Substitutions in a nanobody against PLAUR isoform 7

Target, PLAUR isoform 7 (possibly a single domain): MGHPPLLPLLLLLHTCVPASWGLRCMQCKTNGDCRVEECALGQDLCRTTIVRMWEEGEELELVEKSCTHSEKTNRTLSYRTGLKITSLTEVVCGLDLCNQGNSGE

Starting nanobody, numbered sequentially like the target: QVQLVESVGGLVQPGDSLRLSCAASGPSSRLYAMAWFRQVPGKEREFVSHILGRRYISYADSVEGRFTISRDSAKRTVYLQMNTLAPEDTAAYYCAASTRSGANWYNDEDLISWGQGTLVTVSS

The two are predicted to dock like this:
């Protein structure tokens, strides 16, 4: 009880207030069409999902972005379906608009 | 630099079909993605469809079920079969191509080649 730092408490209250100032993430379709998404309550992370596909000497990459649930963590999966190899990589981050491109956008 | 040459468009009646083609030429022979966009004067360029690799295809909601994108086996020509054309399909149609393995048609313009556009007019 001898450790009630006012600043951490205020940060917790600030981050826990839902309302119109919740987390914002980029929401992007695989064609690159992006918009800013205001996340719903319980969606405290932004994601970037990259699917790479290798088939018959061709390599293809798809990227999606959106808000996601706070329980999500970074992950990588790989699997083979016939002659096709697919790799999925998902990265999450917890800061406002953190899943947009670099500073050059 | 890849150059894209689109087929001649046309003037058609509502309900008609039209097929556009777009052939790529130039020093880069590896085209991972090809797409069709369209633009009505005074409006923003609108995504119509893309094909990534051989088979990963997406359509705008406004054309799904009526338009079909396809690509030749050499992957240097993309086609757009437009069926059941309506006056709202009147636009300049642009072919696009990307040499990157992932296509981002909106934010990476220095890696995207665009055709000159071809006019399709559907009479009202």
């Amino acid at each position: 009880m001898g450790h009630p730092p006012l600043l951490p408490l205020l940060l917790l209250l600030h981050t826990c207030v839902p309302a119109s100032w919740g987390l914002r993430c980029m929401q992007c379709k695989t064609n690159g069409d992006c918009r800013v998404e205001e996340c719903a309550l319980g969606q405290d992370l932004c994601r970037t999902t990259i699917v790479r596909m290798w088939e018959e000497g061709e390599e293809l990459e798809l990227v999606e972005k959106s808000c996601t649930h706070s329980e999500k963590t970074n992950r990588t999966l790989s699997y083979r379906t016939g002659l096709k190899i697919t790799s999925l990589t998902e990265v999450v981050c917890g800061l406002d608009l953190c899943n947009q491109g670099n500073s050059g956008e | 630099q890849v150059q894209l040459v689109e087929s001649v468009g046309g003037l058609v009646q509502p309900g008609d079909s039209l097929r556009l083609s777009c052939a790529a030429s130039g020093p880069s022979s590896r085209l991972y993605a090809m797409a069709w966009f369209r633009q009505v004067p005074g409006k923003e360029r609108e995504f119509v469809s893309h094909i990534l690799g051989r088979r990963y295809i997406s359509y705008a909601d406004s054309v799904e079920g009526r338009f079909t994108i396809s690509r030749d086996s050499a992957k240097r020509t993309v086609y757009l079969q437009m069926n059941t054309l309506a006056p709202e399909d009147t636009a300049a149609y642009y072919c696009a191509a990307s040499t990157r393995s992932g296509a981002n048609w909106y934010n990476d313009e220095d890696l995207i080649s665009w055709g000159q556009g071809t006019l399709v007019t559907v009479s009202s």

All structures and binding outcomes here are computed predictions, with nothing measured in an assay.

Would the Y32F/S58E/S101R variant be a stronger or a weaker candidate than the starting nanobody? Prediction: stronger. In CDR1, Tyr32 only grazes the target, whereas Phe32 rests against target Glu58 and Leu60. The binder's own Glu58, in CDR2, gains a hydrogen bond to target Thr30. In CDR3, Arg101 keeps the backbone pairing with target Glu61 and adds a hydrogen bond to the backbone of Glu59. Any of these could contribute. This variant becomes the template, the best design so far, on which further substitutions are made and judged.

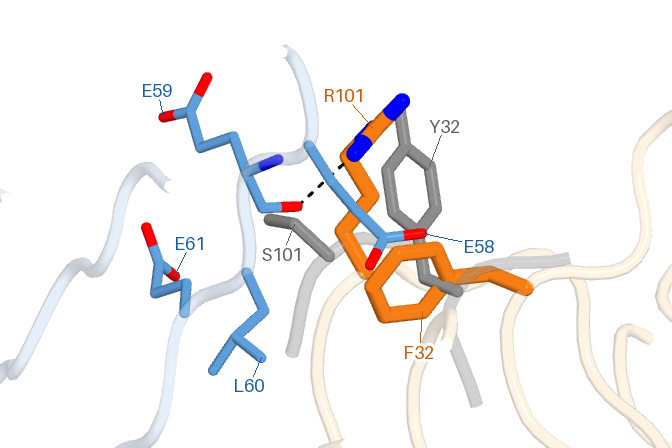
S101R and Y32F beside target Glu58, Glu59, Leu60 and Glu61, with old side chains gray, new ones orange and target residues blue. Throughout, dashed lines are the polar contacts of just the one model drawn; the text goes by what most predictions agree on, which may be fewer bonds.

Does the binder bind better with F32A/G53K/Y106M? Prediction: no, much worse, with no reliable placement on the target. Two aromatic rings go: Phe32, which lies against target Glu58 and Leu60, and CDR3's Tyr106, which covers target Asn31, Gly32 and Asp33. Lysine also adds bulk at CDR2's Gly53, close to target Glu58.

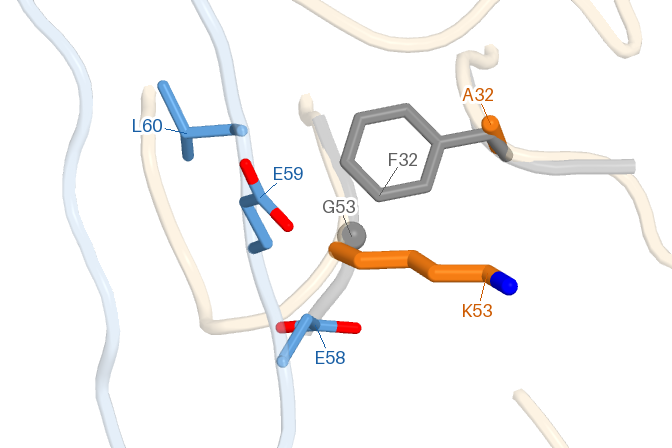
G53K and F32A, overlaid on the template's pose, near target Glu58, Glu59 and Leu60.

Would dropping R55K/G102R from the panel mean missing a better binder? Prediction: yes, it binds far better. Gly102 in CDR3 hardly reaches the target, but Arg102 lies along target Glu61 and Val63 and forms a salt bridge with Glu61. In CDR2, Lys55 keeps Arg55's salt bridge to target Glu55 and gives up the one to Glu56. Arg102 is the likelier source of the gain, since it offers the acidic strand both a positive charge and a long stem to pack against. Both substitutions enter the template.

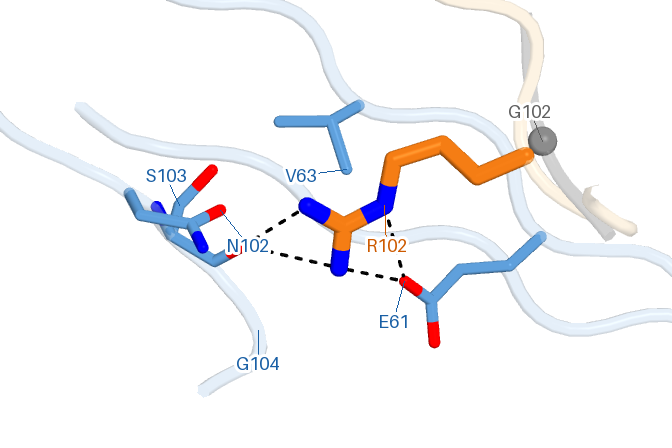
G102R beside target Glu61, Val63 and Asn102 to Gly104.

Would E58D/N104D make a stronger or a weaker candidate? Prediction: much weaker. Aspartate keeps the charge at binder position 58 but is one carbon shorter, and the hydrogen bond to target Thr30 disappears, suggesting that reach matters. In CDR3, Asp104 brushes target Asn31 and Gly32 just as Asn104 does, though its added negative charge may be unwelcome on this acidic target.

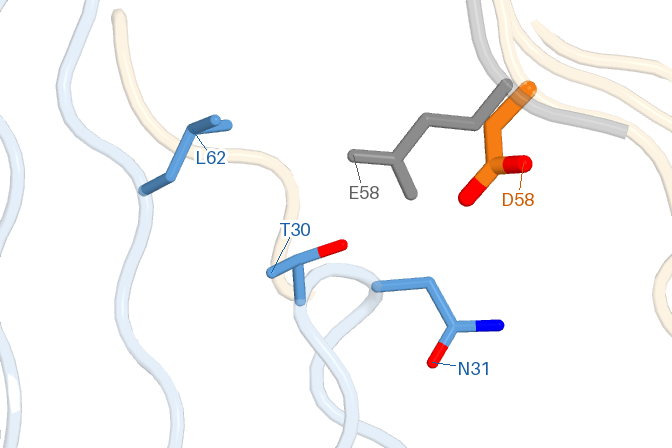
E58D near target Thr30, Asn31 and Leu62.

Is binding better with E58S/R102S? Prediction: no, far worse, and the binder's position becomes uncertain. Serine is probably too short to replace either binder Glu58's hydrogen bond to target Thr30 or Arg102's packing on target Val63, and it has no charge to pair with Glu61.

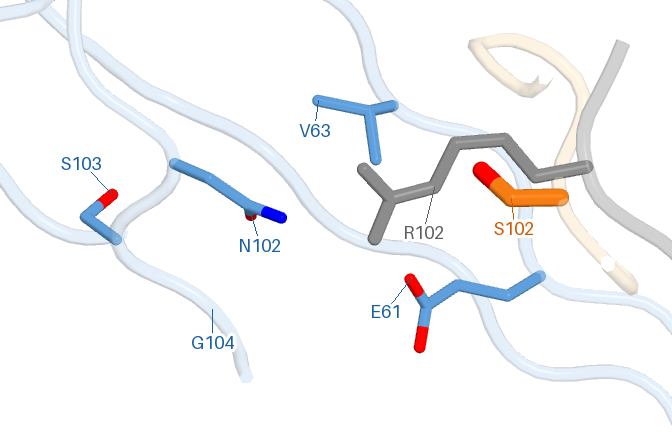
R102S beside target Glu61, Val63 and Asn102 to Gly104.

If we skip R101S/R102G/N104S, do we miss a better binder? Prediction: no, binding declines steeply, and no dependable complex emerges. Asn104 has little contact to lose. The two arginines, however, lie against target Glu59, Glu61 and Val63, so removing their length and charge is the more plausible cause.

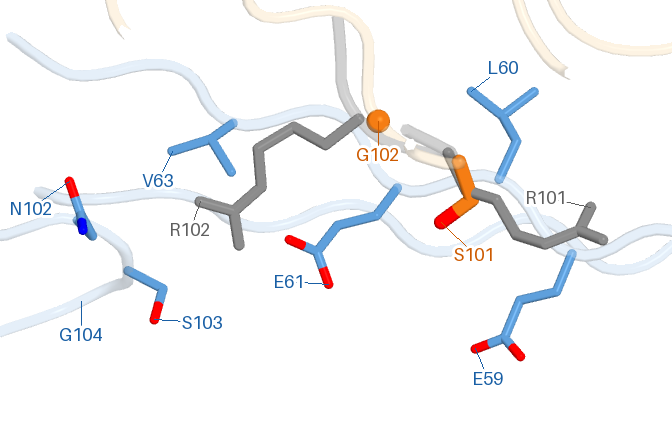
R102G and R101S along target Glu59, Leu60, Glu61 and Val63.

Is R101D/Y106F a stronger or a weaker candidate? Prediction: much weaker, without a settled pose. Asp101 puts a negative charge where Arg101 meets target Glu59 and Glu61, which invites repulsion. Phe106 keeps the ring that covers target Asn31 to Asp33 and loses only the hydroxyl. The charge reversal looks the harsher change, but this pair cannot show that phenylalanine is harmless.

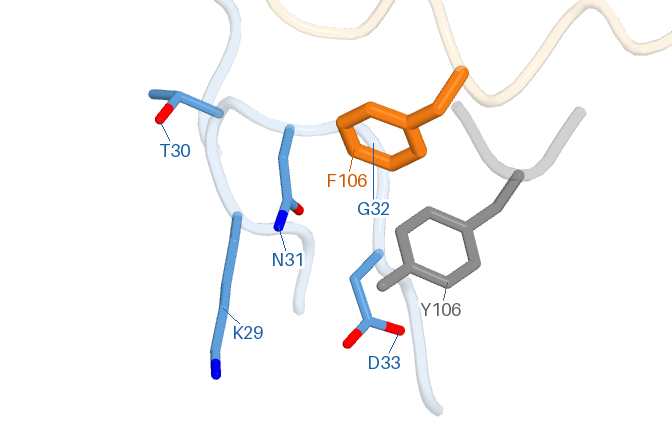
Y106F, overlaid on the template's pose, beside target Lys29 to Asp33.

Does the binder bind better with L31I/L111I? Prediction: yes, better. Neither position 31 in CDR1 nor position 111 in CDR3 touches the target consistently, before or after, so the contacts do not explain the gain. Isoleucine branches nearer the backbone and might subtly alter the loops. Both substitutions join the template.

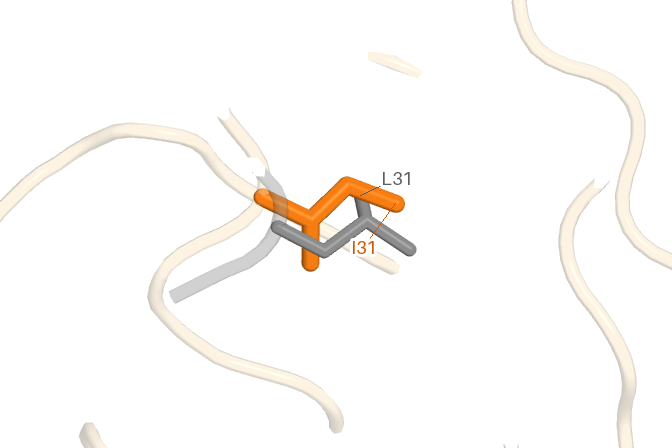
L31I, with no target residue near enough to draw.

Would leaving out A103L/W105H cost us a better binder? Prediction: no, binding falls sharply, and the model cannot place the binder with confidence. In CDR3, Trp105 packs against target Asn31 and pairs with its backbone; histidine offers a smaller, more polar ring. Ala103 sits lightly against target Thr30 to Gly32 and Glu61, where leucine may lack room.

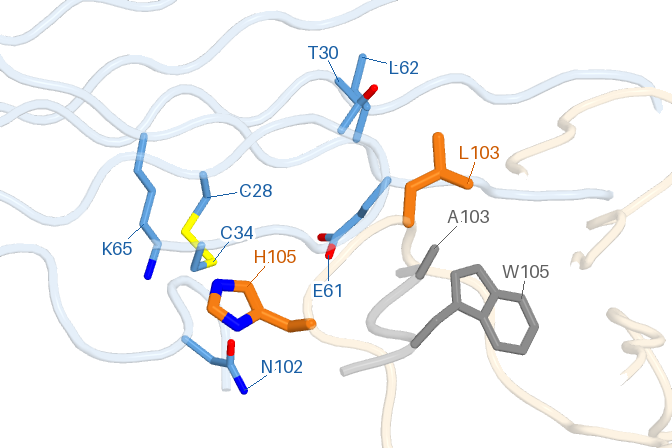
A103L and W105H near target Cys28, Thr30, Cys34, Glu61 and Leu62.

Would F32K/A103K be stronger or weaker? Prediction: much weaker. The binder adopts a different pose, in which Lys103 lies against target Leu60 and pairs with the backbone of Glu61. Lys32 keeps none of Phe32's packing on target Glu58 and Leu60. Positive charge alone is apparently not enough, even on an acidic surface.

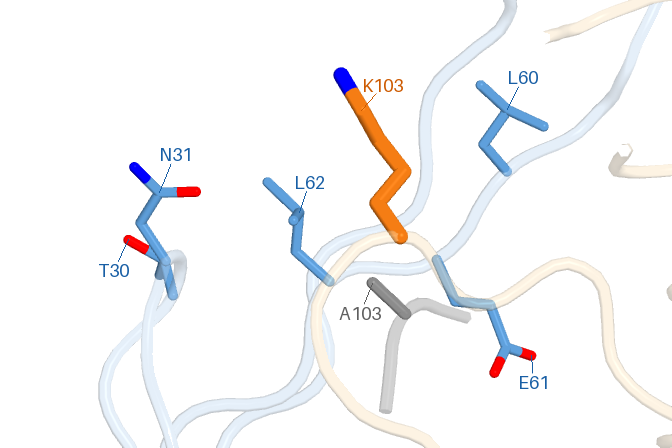
A103K near target Thr30, Asn31 and Leu60 to Leu62.

Does F32P/W105S improve binding? Prediction: no, it is far worse, leaving no trustworthy pose. The binder loses Phe32's ring against target Glu58 and Leu60, and Trp105's against target Asn31. Neither replacement offers a comparable surface, and proline may also distort CDR1.

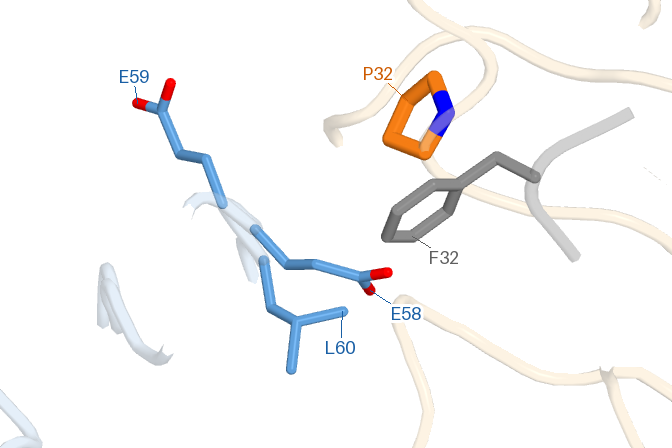
F32P beside target Glu58, Glu59 and Leu60.

Would we miss a better binder by dropping E58S/R102G? Prediction: no, binding declines greatly. Both positions revert to their starting residues. Binder Ser58 no longer holds target Thr30, while Gly102 merely grazes target Glu61, losing the salt bridge and the Val63 contact. This supports the value of the two long side chains without separating their shares.

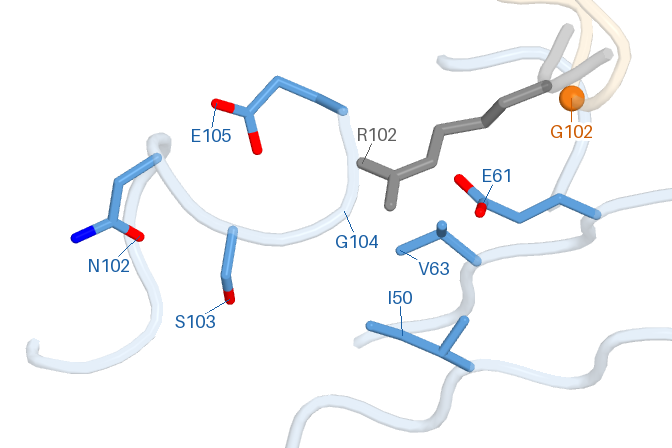
R102G near target Ile50, Glu61, Val63 and Asn102 to Glu105.

Is R54Q/Y106L a stronger or a weaker candidate? Prediction: far weaker, with its placement in doubt. In the template, CDR2's Arg54 forms a salt bridge with target Glu56, and both packs against target Glu58 and makes a backbone hydrogen bond to it. Neutral glutamine cannot supply the salt bridge, and Leu106 lacks the flat face that tyrosine presents to target Asn31 to Asp33.

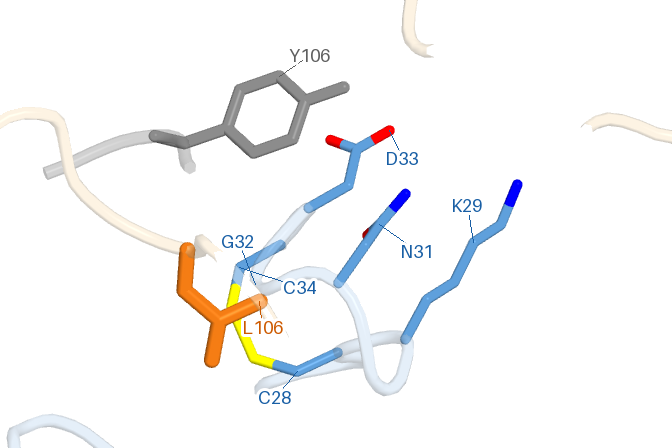
Y106L, overlaid on the template's pose, near target Cys28, Lys29 and Asn31 to Cys34.

Does the binder do better with Y56W/R101Y? Prediction: no, much worse, and no clear binding arrangement appears. Tyr56 in CDR2 rests on a hydrophobic patch of target Met53, Leu60 and Leu62, which the larger tryptophan may fit poorly. Tyr101 removes a positive charge and the flexible side chain that reaches the backbone of target Glu59.

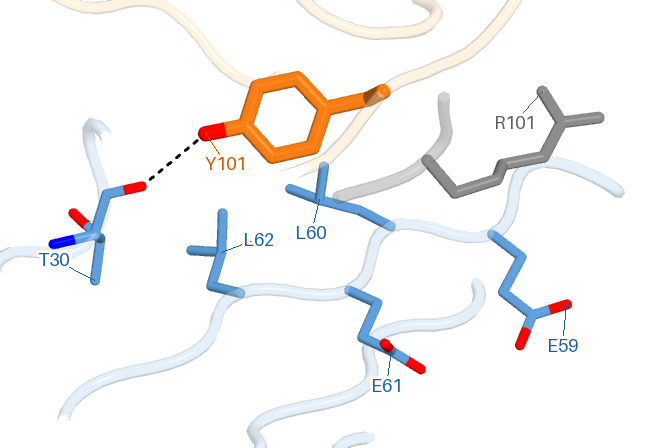
R101Y near target Thr30 and Glu59 to Leu62.

Would omitting G53N/Y56S/N104Y mean missing a better binder? Prediction: no, binding drops steeply, with no reliable pose. Ser56 is too small to cover target Met53, Leu60 and Leu62 as tyrosine does. The other substitutions enlarge residues that only skim the target, Gly53 near target Glu58 and Asn104 near target Asn31 and Gly32, so crowding is also possible.

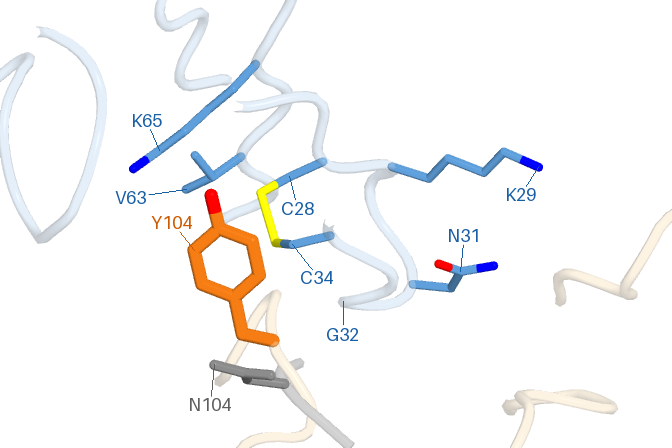
N104Y near target Cys28, Lys29, Asn31, Gly32, Val63 and Lys65.

Would Y56F/R102M be stronger or weaker? Prediction: much weaker, and the complex is uncertain. Phe56 retains a ring suited to the target's hydrophobic patch. Met102 is long enough to pack but cannot form Arg102's salt bridge with target Glu61. The lost charge is a reasonable suspect, although Tyr56's hydroxyl could matter too.

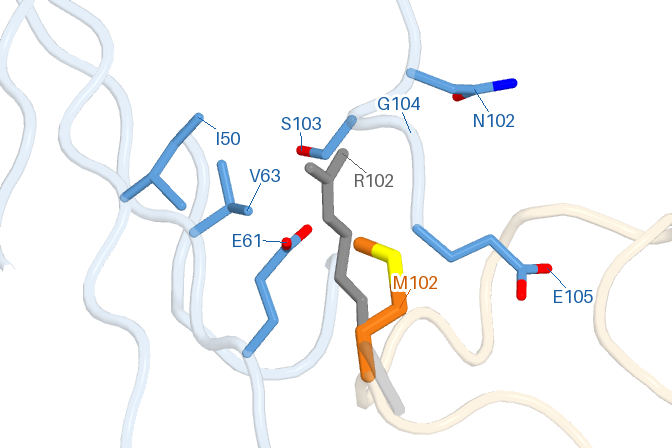
R102M near target Ile50, Glu61, Val63 and Asn102 to Glu105.

Is binding better with L52M/R102H/Y106P? Prediction: no, far worse, with no convincing placement. Leu52 in CDR2 has only slight contact with target Leu60 and Leu62, so methionine is probably the mildest change. His102 is shorter than arginine and mostly neutral, a poor partner for target Glu61. Pro106 removes the aromatic cover over target Asn31 to Asp33 and constrains the CDR3 backbone.

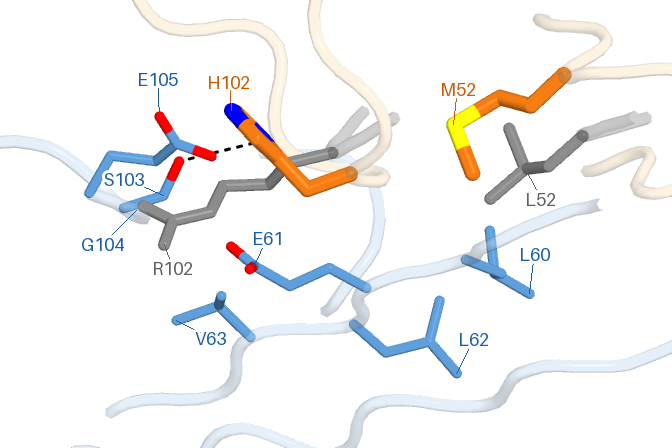
R102H and L52M near target Leu60 to Val63 and Ser103 to Glu105.

Would dropping K55S/E58S lose us a better binder? Prediction: no, binding declines sharply. Lys55's salt bridge to target Glu55 vanishes, and binder Ser58 only brushes target Thr30, without glutamate's hydrogen bond. Arg102 is still present, so it appears unable to make up for these CDR2 losses.

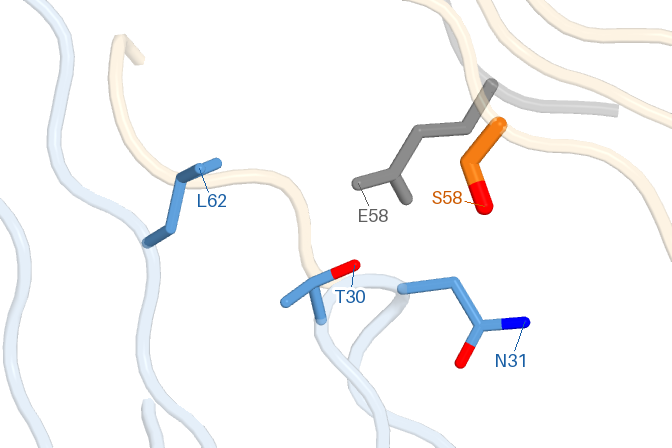
E58S near target Thr30, Asn31 and Leu62.

The best design overall carries L31I/Y32F/R55K/S58E/S101R/G102R/L111I. It is predicted to bind far better than the starting nanobody, with a confidently modelled interface.

Final sequence: QVQLVESVGGLVQPGDSLRLSCAASGPSSRIFAMAWFRQVPGKEREFVSHILGRKYIEYADSVEGRFTISRDSAKRTVYLQMNTLAPEDTAAYYCAASTRRRANWYNDEDIISWGQGTLVTVSS

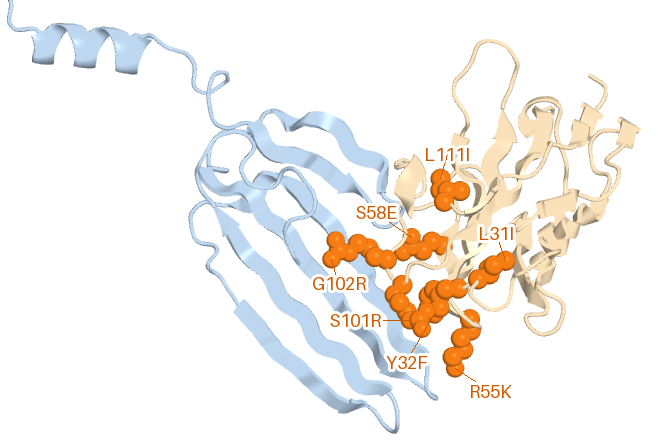
The whole final complex, with the target pale blue, the binder pale orange and side chains that differ from the start as orange spheres.

The predictions favor a binder that meets the target's acidic stretch with long, positive side chains: Arg54 for target Glu56, Lys55 for target Glu55, Arg101 for the backbone of target Glu59, and Arg102 for target Glu61 and Val63. They favor aromatic rings for packing: Phe32 on target Glu58 and Leu60, Tyr56 on target Met53, Leu60 and Leu62, and Trp105 and Tyr106 on the target loop around Asn31, which the binder's framework Phe47 and CDR2 His50 also touch. Binder position 58 seems to need glutamate's reach to target Thr30.

The predictions disfavor shortening or neutralizing those charged residues, replacing the rings, adding negative charge at binder positions 101 and 104, and adding bulk at 53, 103 and 104. Every variant combines substitutions, so each single-position preference remains an inference.